The binder covered a surface of Repressor protein CI made up of the target's C-terminal strand, a nearby helical patch and several loops, where nonpolar side chains lay among charged ones.

Target sequence: MKKTGETLKKIRKKNKITGEQLAELLDCSTQFIYSIESNKSKFPIKKLELIKNFINENDYSELLDAIKLDNESPILKEEKLKIKYIGQIKQKKIPFFPDIQASAGYGCLNEDETELEFIEVPEELAKPGNIAIRVFGESMEPEIKDGDTIVIETKCVECIKNKIIVVNYQGAVYLKKFVEEGNTCYLVSINPYYPRIKVLDKAELKVIGKLKGVMRYY

Starting minibinder: MTLREILEIMDEALAEFPKKNGKEFIVWYIINDDGYRFYIENLSDAEEEFEEIEKEIYESIEKLKKKQ

Predicted complex (target, then binder):
Amino acid sequence: MKKTGETLKKIRKKNKITGEQLAELLDCSTQFIYSIESNKSKFPIKKLELIKNFINENDYSELLDAIKLDNESPILKEEKLKIKYIGQIKQKKIPFFPDIQASAGYGCLNEDETELEFIEVPEELAKPGNIAIRVFGESMEPEIKDGDTIVIETKCVECIKNKIIVVNYQGAVYLKKFVEEGNTCYLVSINPYYPRIKVLDKAELKVIGKLKGVMRYY
Amino acid sequence: MTLREILEIMDEALAEFPKKNGKEFIVWYIINDDGYRFYIENLSDAEEEFEEIEKEIYESIEKLKKKQ
């Protein structure tokens, strides 16, 4: 089924490149090269450019096609838990607001595209109206940490029960979980050291959006 | 399976990786009505070590899914 290992080995030998030389070129162990050639490991697609000048265009295209075929995730949209190189998915730009308090509190979220910052996100997070903001504070730890970038969906703000939302309430912007208990609503911090906020008048809630994604550096 | 459980798996696997400048990976956690997706971008040059970490993460997630 898998074609990458066979293709890599064929192309390497055609170009008289030893496994050791290829390992040096790709900055990895020789054992890793042989592991790829035996289909025990995947070829790291971002390293493909390193060999472009050492093989002809036809061999490069053949190898790229084999890598794409073997690395294709046939169940990506059907699987709830996938681990994947982000470079294997298409990214698109969305607006980025590093200081949501200044932007949201005074109605500046979409005033002028020439003043907007943008951030690249996985395509499935780039739906129209989605925006990214920087998180400050510890009230949503451990799930959302200070310095994270989050993506929120602004166009569809119904069905928020038990969802993490960005909301303007009484002039302040909050990142909290929306909880209903009977006729009373609360804005709840994930971090138990932060008290929940009782919503006295639900009409004062201006939901900016629902959390759809978190980006974190490690 | 909860988001916190998955985050703990990620923290354990990725935080132990040797770091040169403290930004060796980007992780996207995607939240849908029917579950979660995770994407990892490896910013390091350590492809072999990352592949082992990726397998460990996947196995840990699969074990957690089977406990329910």
């Amino acid at each position: 089924m898998k074609k990458t290992g066979e293709t890599l080995k064929k192309i390497r030998k055609k170009n008289k490149i030893t496994g050791e030389q290829l390992a040096e070129l790709l900055d990895c162990s020789t054992q890793f090269i042989y592991s790829i050639e035996s289909n025990k490991s995947k070829f790291p697609i971002k390293k493909l450019e390193l060999i472009k000048n050492f093989i002809n265009e036809n061999d490069y295209s053949e190898l790229l096609d084999a890598i794409k075929l073997d690395n294709e995730s046939p169940i990506l949209k059907e699987e709830k838990l996938k681990i994947k190189y982000i470079g294997q998915i298409k990214q698109k730009k969305i607006p980025f607001f590093p200081d949501i308090q200044a932007s949201a509190g005074y109605g500046c979220l979409n005033e002028d595209e020439t003043e907007l910052e943008f951030i690249e996100v996985p395509e499935e997070l780039a739906k129209p109206g989605n925006i990214a903001i920087r998180v400050f504070g510890e009230s949503m730890e451990p799930e959302i940490k200070d310095g994270d970038t989050i993506v929120i969906e602004t166009k569809c703000v119904e069905c928020i029960k038990n969802k993490i939302i960005v909301v303007n309430y009484q002039g302040a912007v909050y990142l909290k979980k929306f909880v209903e208990e009977g006729n009373t609503c609360y804005l709840v911090s994930i971090n138990p050291y932060y008290p929940r906020i009782k919503v006295l008048d639900k009409a004062e809630l201006k939901v900016i959006g629902k959390l759809k994604g978190v980006m974190r550096y490690y | 399976m909860t988001l916190r459980e998955i985050l703990e798996i990620m923290d354990e696997a990725l935080a132990e990786f040797p770091k040169k400048n403290g930004k060796e990976f980007i992780v996207w956690y995607i939240i849908n009505d029917d579950g979660y997706r995770f994407y990892i971008e490896n910013l390091s040059d350590a492809e072999e070590e990352f592949e082992e970490i990726e397998k460990e993460i996947y196995e840990s997630i699969e074990k957690l899914k089977k406990k329910q």

The binder's first helix lay against a target loop, its two strands paired with the target's backbone, and its second helix reached along the flank. It had 68 residues, so higher numbers belong to the target, and lower ones to the binder unless stated otherwise. All structures and binding effects were computed rather than measured. Each step mutated the parent, the best design up to that point.

The first step combined L3Y, in the first helix against target E143, with I30A, in the first strand against P122, E124 and L125. With these mutations, the model suggested, the binder might well bind about as before, and the parent was kept. Y3 added a hydrogen bond to the E143 backbone, while A30 lost only P122. Either that contact was dispensable or the two changes offset each other.

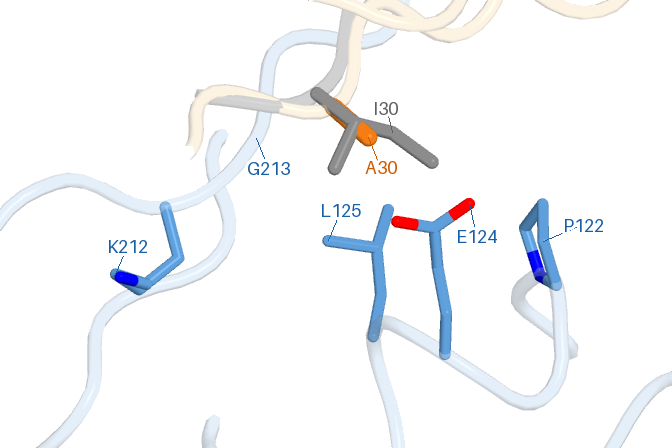
I30A beside target P122, E124 and L125, with the old side chain gray, the new one orange and target residues blue. Here and below, any dashes link polar atoms that lie close in one sampled model; the text follows the consensus of the predictions, so the two can differ.

L14M and I61K changed a first-helix leucine touching target Y218 and a second-helix isoleucine touching L81. The model said the pair weakened the interface. M14 still met Y218, but K61 left L81 for I75, and binder E24 lost its backbone hydrogen bond to Y218. A charged lysine was probably a poor partner for L81, though neither mutation was tested alone.

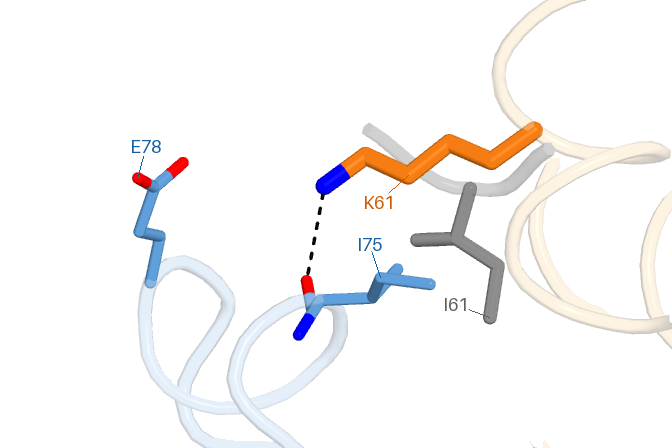
I61K near target I75 and E78, with the old binder laid onto the new pose.

E54G and I57A shortened two second-helix residues that both rested on target I83. For this pair, the model expected binding to fall. G54 only grazed I86, A57 had no steady partner, and binder I40 also came away from I83. Reduced nonpolar cover may have mattered, as may glycine's tendency to loosen a helix.

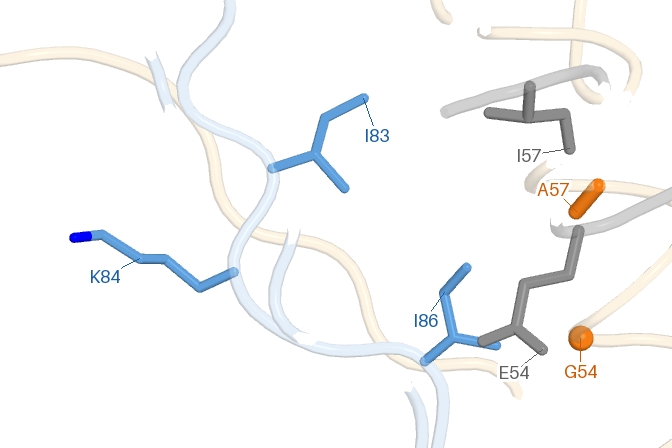
E54G and I57A with target I83, K84 and I86.

Next came R4D and E48N. R4, in the first helix, had leaned on target P142, while E48, in the second, had hydrogen-bonded to target S29 and F32. On this pair, the prediction was that binding suffered. D4 sat close to the like charge of E143, and N48 held no lasting contact. Repulsion and lost hydrogen bonds were both plausible causes.

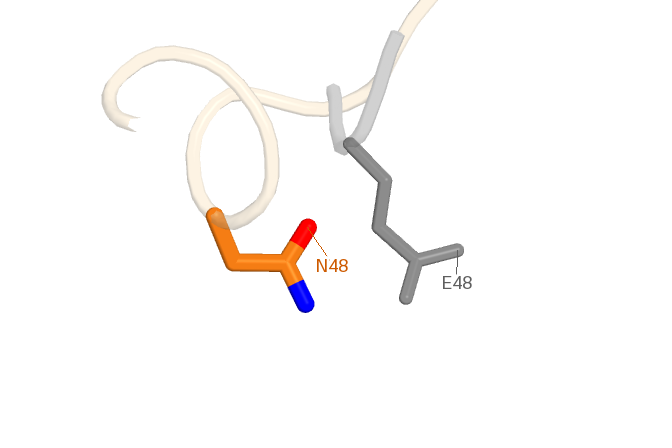
E48N, with the old binder laid onto the new pose and no target residue near enough to draw.

F25W and I40V altered one residue in each strand. Both had paired with the target's backbone, F25 also lying against Y218 and I40 against I83. With these changes, the modelled binder might well bind less avidly. Their backbone hydrogen bonds survived, but both side-chain contacts disappeared, suggesting that tryptophan fitted poorly, that valine was too short, or both.

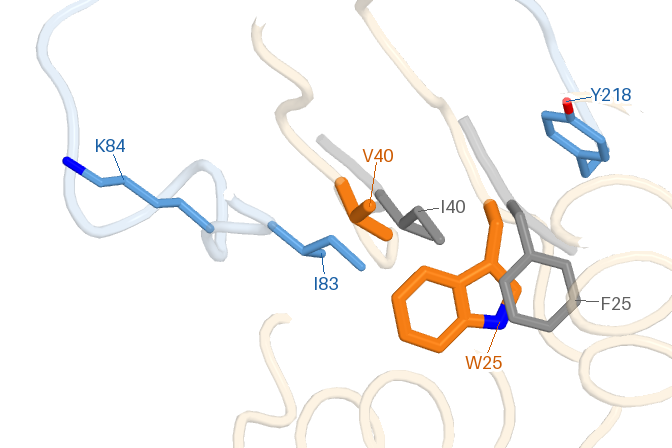
I40V and F25W with target I83, K84 and Y218.

N42G and E47A removed two polar side chains. N42, in the second strand, had touched target Y85 and made a backbone hydrogen bond to target K46. E47, in the second helix, had formed a salt bridge with that lysine and touched target P44 and K47. The model reported a weaker interface. Neither new residue kept a steady contact, so the binder had probably lost an attachment along its flank.

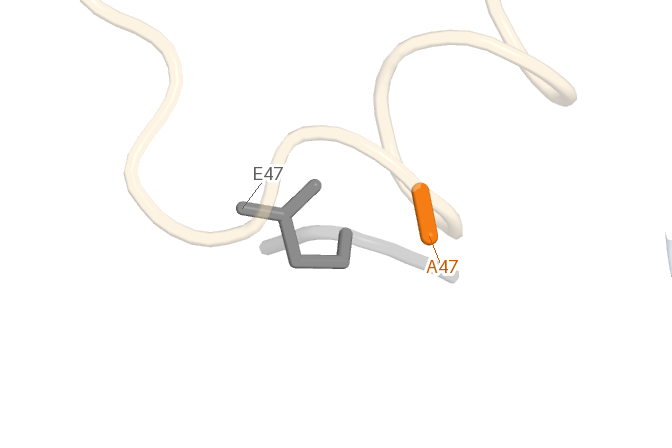
E47A, with the old binder overlaid on the new pose and no target residue within drawing range.

F38N replaced a second-strand ring that lay on target L81, at a position whose backbone paired with K82. It came with E48L, which removed the glutamate bonded to target S29 and F32. The model expected binding to fall sharply. It could not place the binder reliably, so contacts offered no explanation.

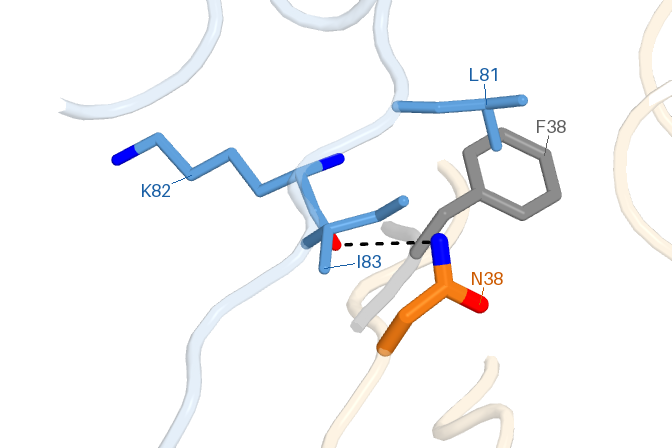
F38N with target L81, K82 and I83.

F25W returned alongside I30L, changing the first-strand residues that met target Y218 and the P122, E124 and L125 patch. Predicted binding suffered badly. W25 again lost its side-chain contact with Y218, binder K23 and E24 let go of the target's C-terminus, and L30 lost P122. Since the I30A design had tolerated losing P122, the contacts did not explain why this drop exceeded the earlier one with F25W.

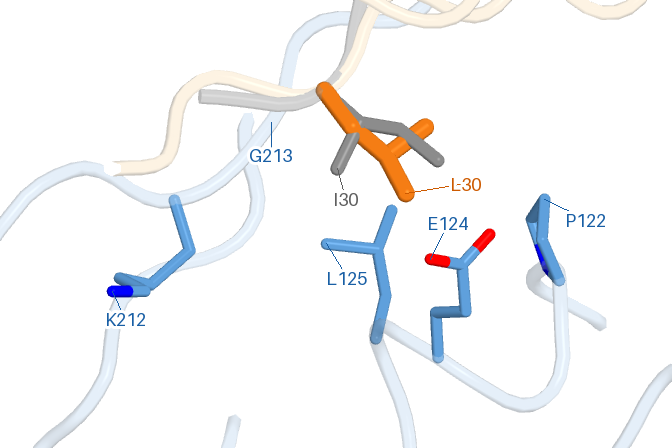
I30L beside target P122, E124 and L125.

F25M and Y36Q exchanged two aromatic residues, the first against target Y218 and the second, in the second strand, just brushing K80 and L81. By the model's estimate, the binder might well bind far less avidly. Q36 remained marginal, while M25 kept only its backbone bond, and K23 and E24 again lost their contacts. Phenylalanine may have seated this end of the strand better than methionine or tryptophan, although Y36 could also have supported the binder's own fold.

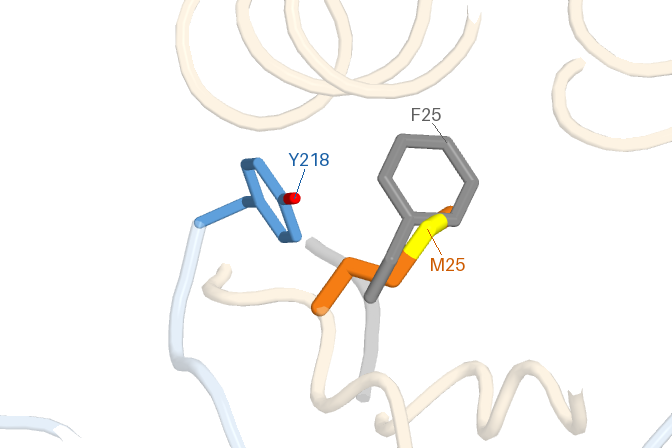
F25M next to target Y218.

L14A trimmed the leucine on target Y218, and Y29F removed the hydroxyl from a first-strand tyrosine that hydrogen-bonded to Y218 and lay on V214. The model said the interface stayed about as strong, and the starting design remained the parent. A14 still touched Y218, now joined by binder M10, and F29 kept both its packing and its backbone bond with V214. The leucine's bulk and the hydroxyl appeared to add little.

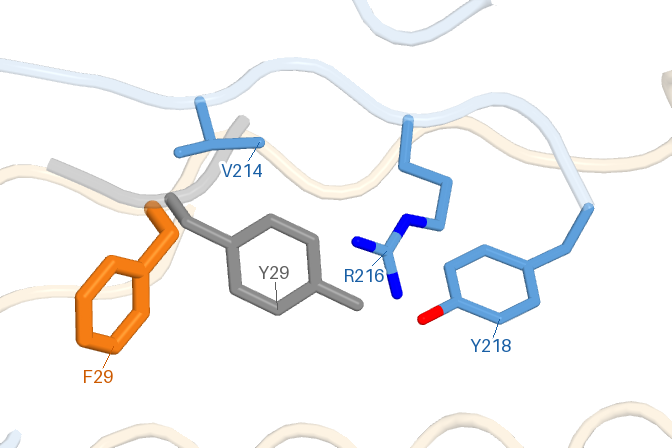
Y29F with target V214, R216 and Y218.

F38Y added a hydroxyl to the ring on target L81, and E48D shortened the acid that reached target S29 and F32. Here binding was expected to fall. Y38 touched L81 and K82 but lost its backbone bond to K82, and D48 had no stable partner. Even these conservative changes may have upset the strand pairing or the reach needed at position 48.

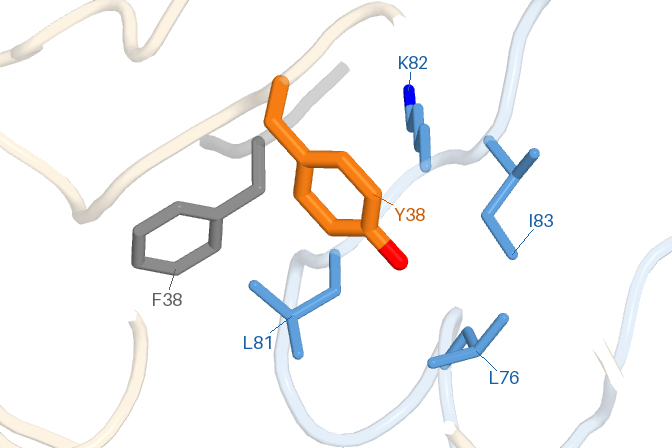
F38Y among target L76, L81, K82 and I83.

L43N changed a loop leucine resting on target Y217, and E54T changed the glutamate on I83. Predicted binding improved, and both mutations passed into the new parent. N43 only skimmed Y217, T54 settled against Y85, and salt bridges formed from binder R4 to E143 and from binder D34 to K82, although some packing was lost elsewhere, including that of F25 on Y218. Threonine, unlike the earlier glycine, offered a small surface for Y85 to rest on, which may have helped, but the gain belonged to the pair.

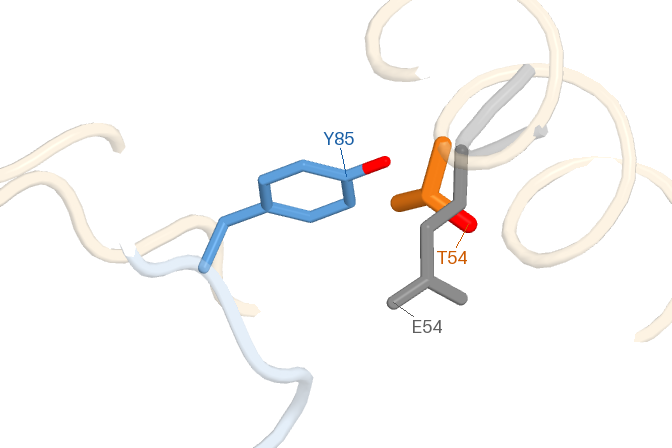
E54T beside target Y85, with the old binder laid onto the new pose.

On this parent, V27L enlarged a first-strand residue that paired with the R216 backbone and touched Y218, while I57H replaced an isoleucine now only grazing Y85. With both, the modelled binder might well bind much less avidly. L27 kept the valine's contacts, but H57 had no steady ones, the pose shifted, and the R4 salt bridge and E24 backbone bond were lost. Histidine may have disturbed the seating of the second helix, though this step could not separate the two mutations.

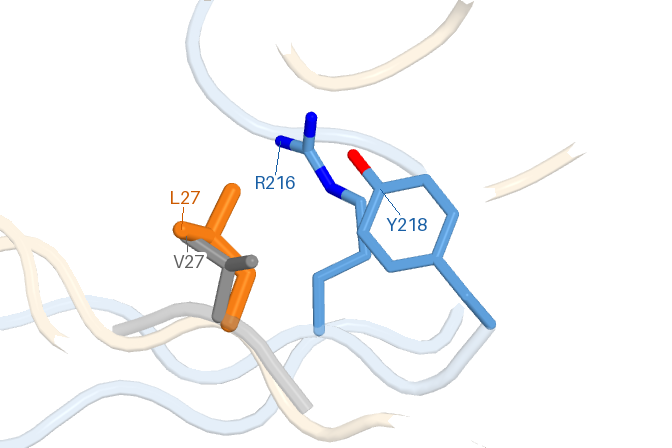
V27L with target R216 and Y218, the old binder overlaid on the new pose.

I6Y and Y39Q followed. I6, in the first helix, had touched target L81, and Y39, in the second strand, had covered I86 and I89 and hydrogen-bonded to E124. The model said these mutations weakened the interface. The binder moved, leaving Y6 without a steady contact and Q39 with only I89. Glutamine probably could not match tyrosine's combination of a broad ring and a polar tip, and tyrosine may have been too bulky at position 6.

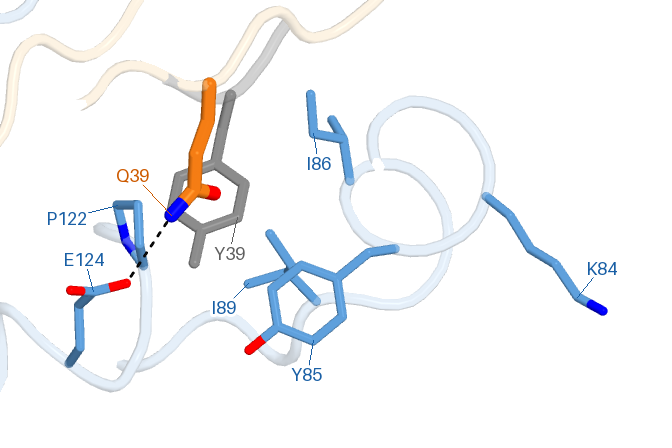
Y39Q among target I86, I89 and E124.

A15N, at a first-helix alanine with no steady target contact, was paired with V27L, at the valine against R216 and Y218. The model expected binding to rise, and both mutations were kept. N15 reached Y218, L27 preserved the valine's contacts, and binder D11 gained a salt bridge to R216. Fuller enclosure of the target's C-terminus was a likely reason. Leucine was evidently tolerable at position 27, which pointed to I57H, alone or in combination, as the earlier liability.

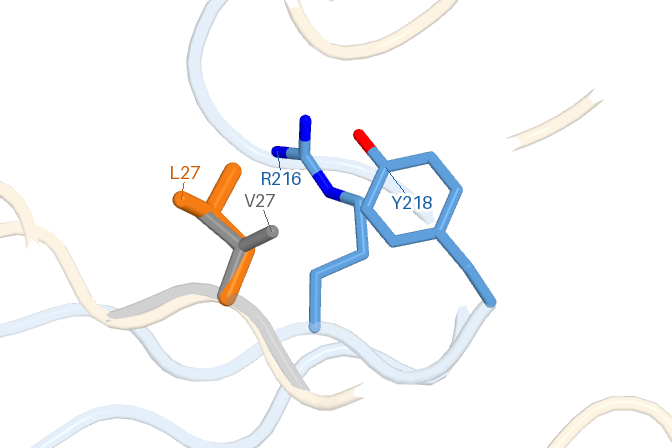
V27L beside target R216 and Y218, with the old binder laid onto the new pose.

The best design carried A15N, V27L, L43N and E54T. It was predicted to bind far better than the start, with a confidently modelled interface.

Final sequence: MTLREILEIMDEALNEFPKKNGKEFILWYIINDDGYRFYIENNSDAEEEFEEITKEIYESIEKLKKKQ

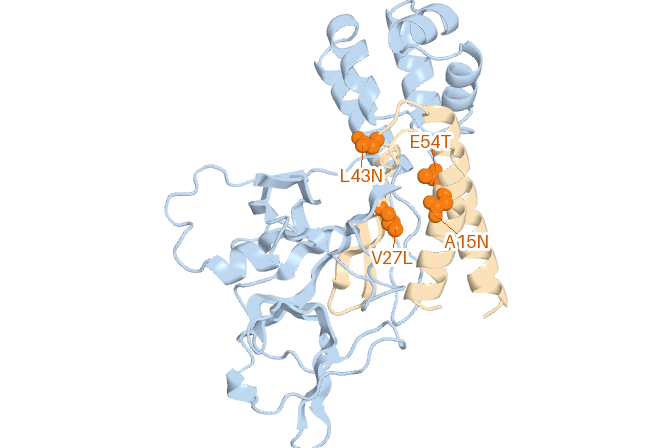
The whole final complex, with the target pale blue, the binder pale orange and side chains that differ from the start as orange spheres.

Overall, the predictions favored a binder whose first strand, from E24 to I31, paired with the target's C-terminal strand and covered it with nonpolar side chains. That meant phenylalanine at 25, aliphatic residues at 26, 27 and 31, W28 in the patch around V121, L125 and M215, and an aromatic ring at 29. Around this core they favored an acid at 11 for target K145 and R216, a base at 4 for E143, and N15 beside Y218, introduced together with L27. The second strand did best with phenylalanine at 38 against L81 and tyrosine at 39 spanning I86, I89 and E124, while N43 and T54 were favored as a pair.

Alanine at 14 or 30 was tolerated in the pairs tried. The changes to avoid, each seen only alongside another mutation, were an acid near target E143, glycine at 42 or 54, histidine or alanine at 57, lysine at 61, and the tested replacements of F25, F38, Y39 and E48. Many designs with weaker predicted binding shared one warning sign: binder K23 and E24 had come away from target Y217 and Y218.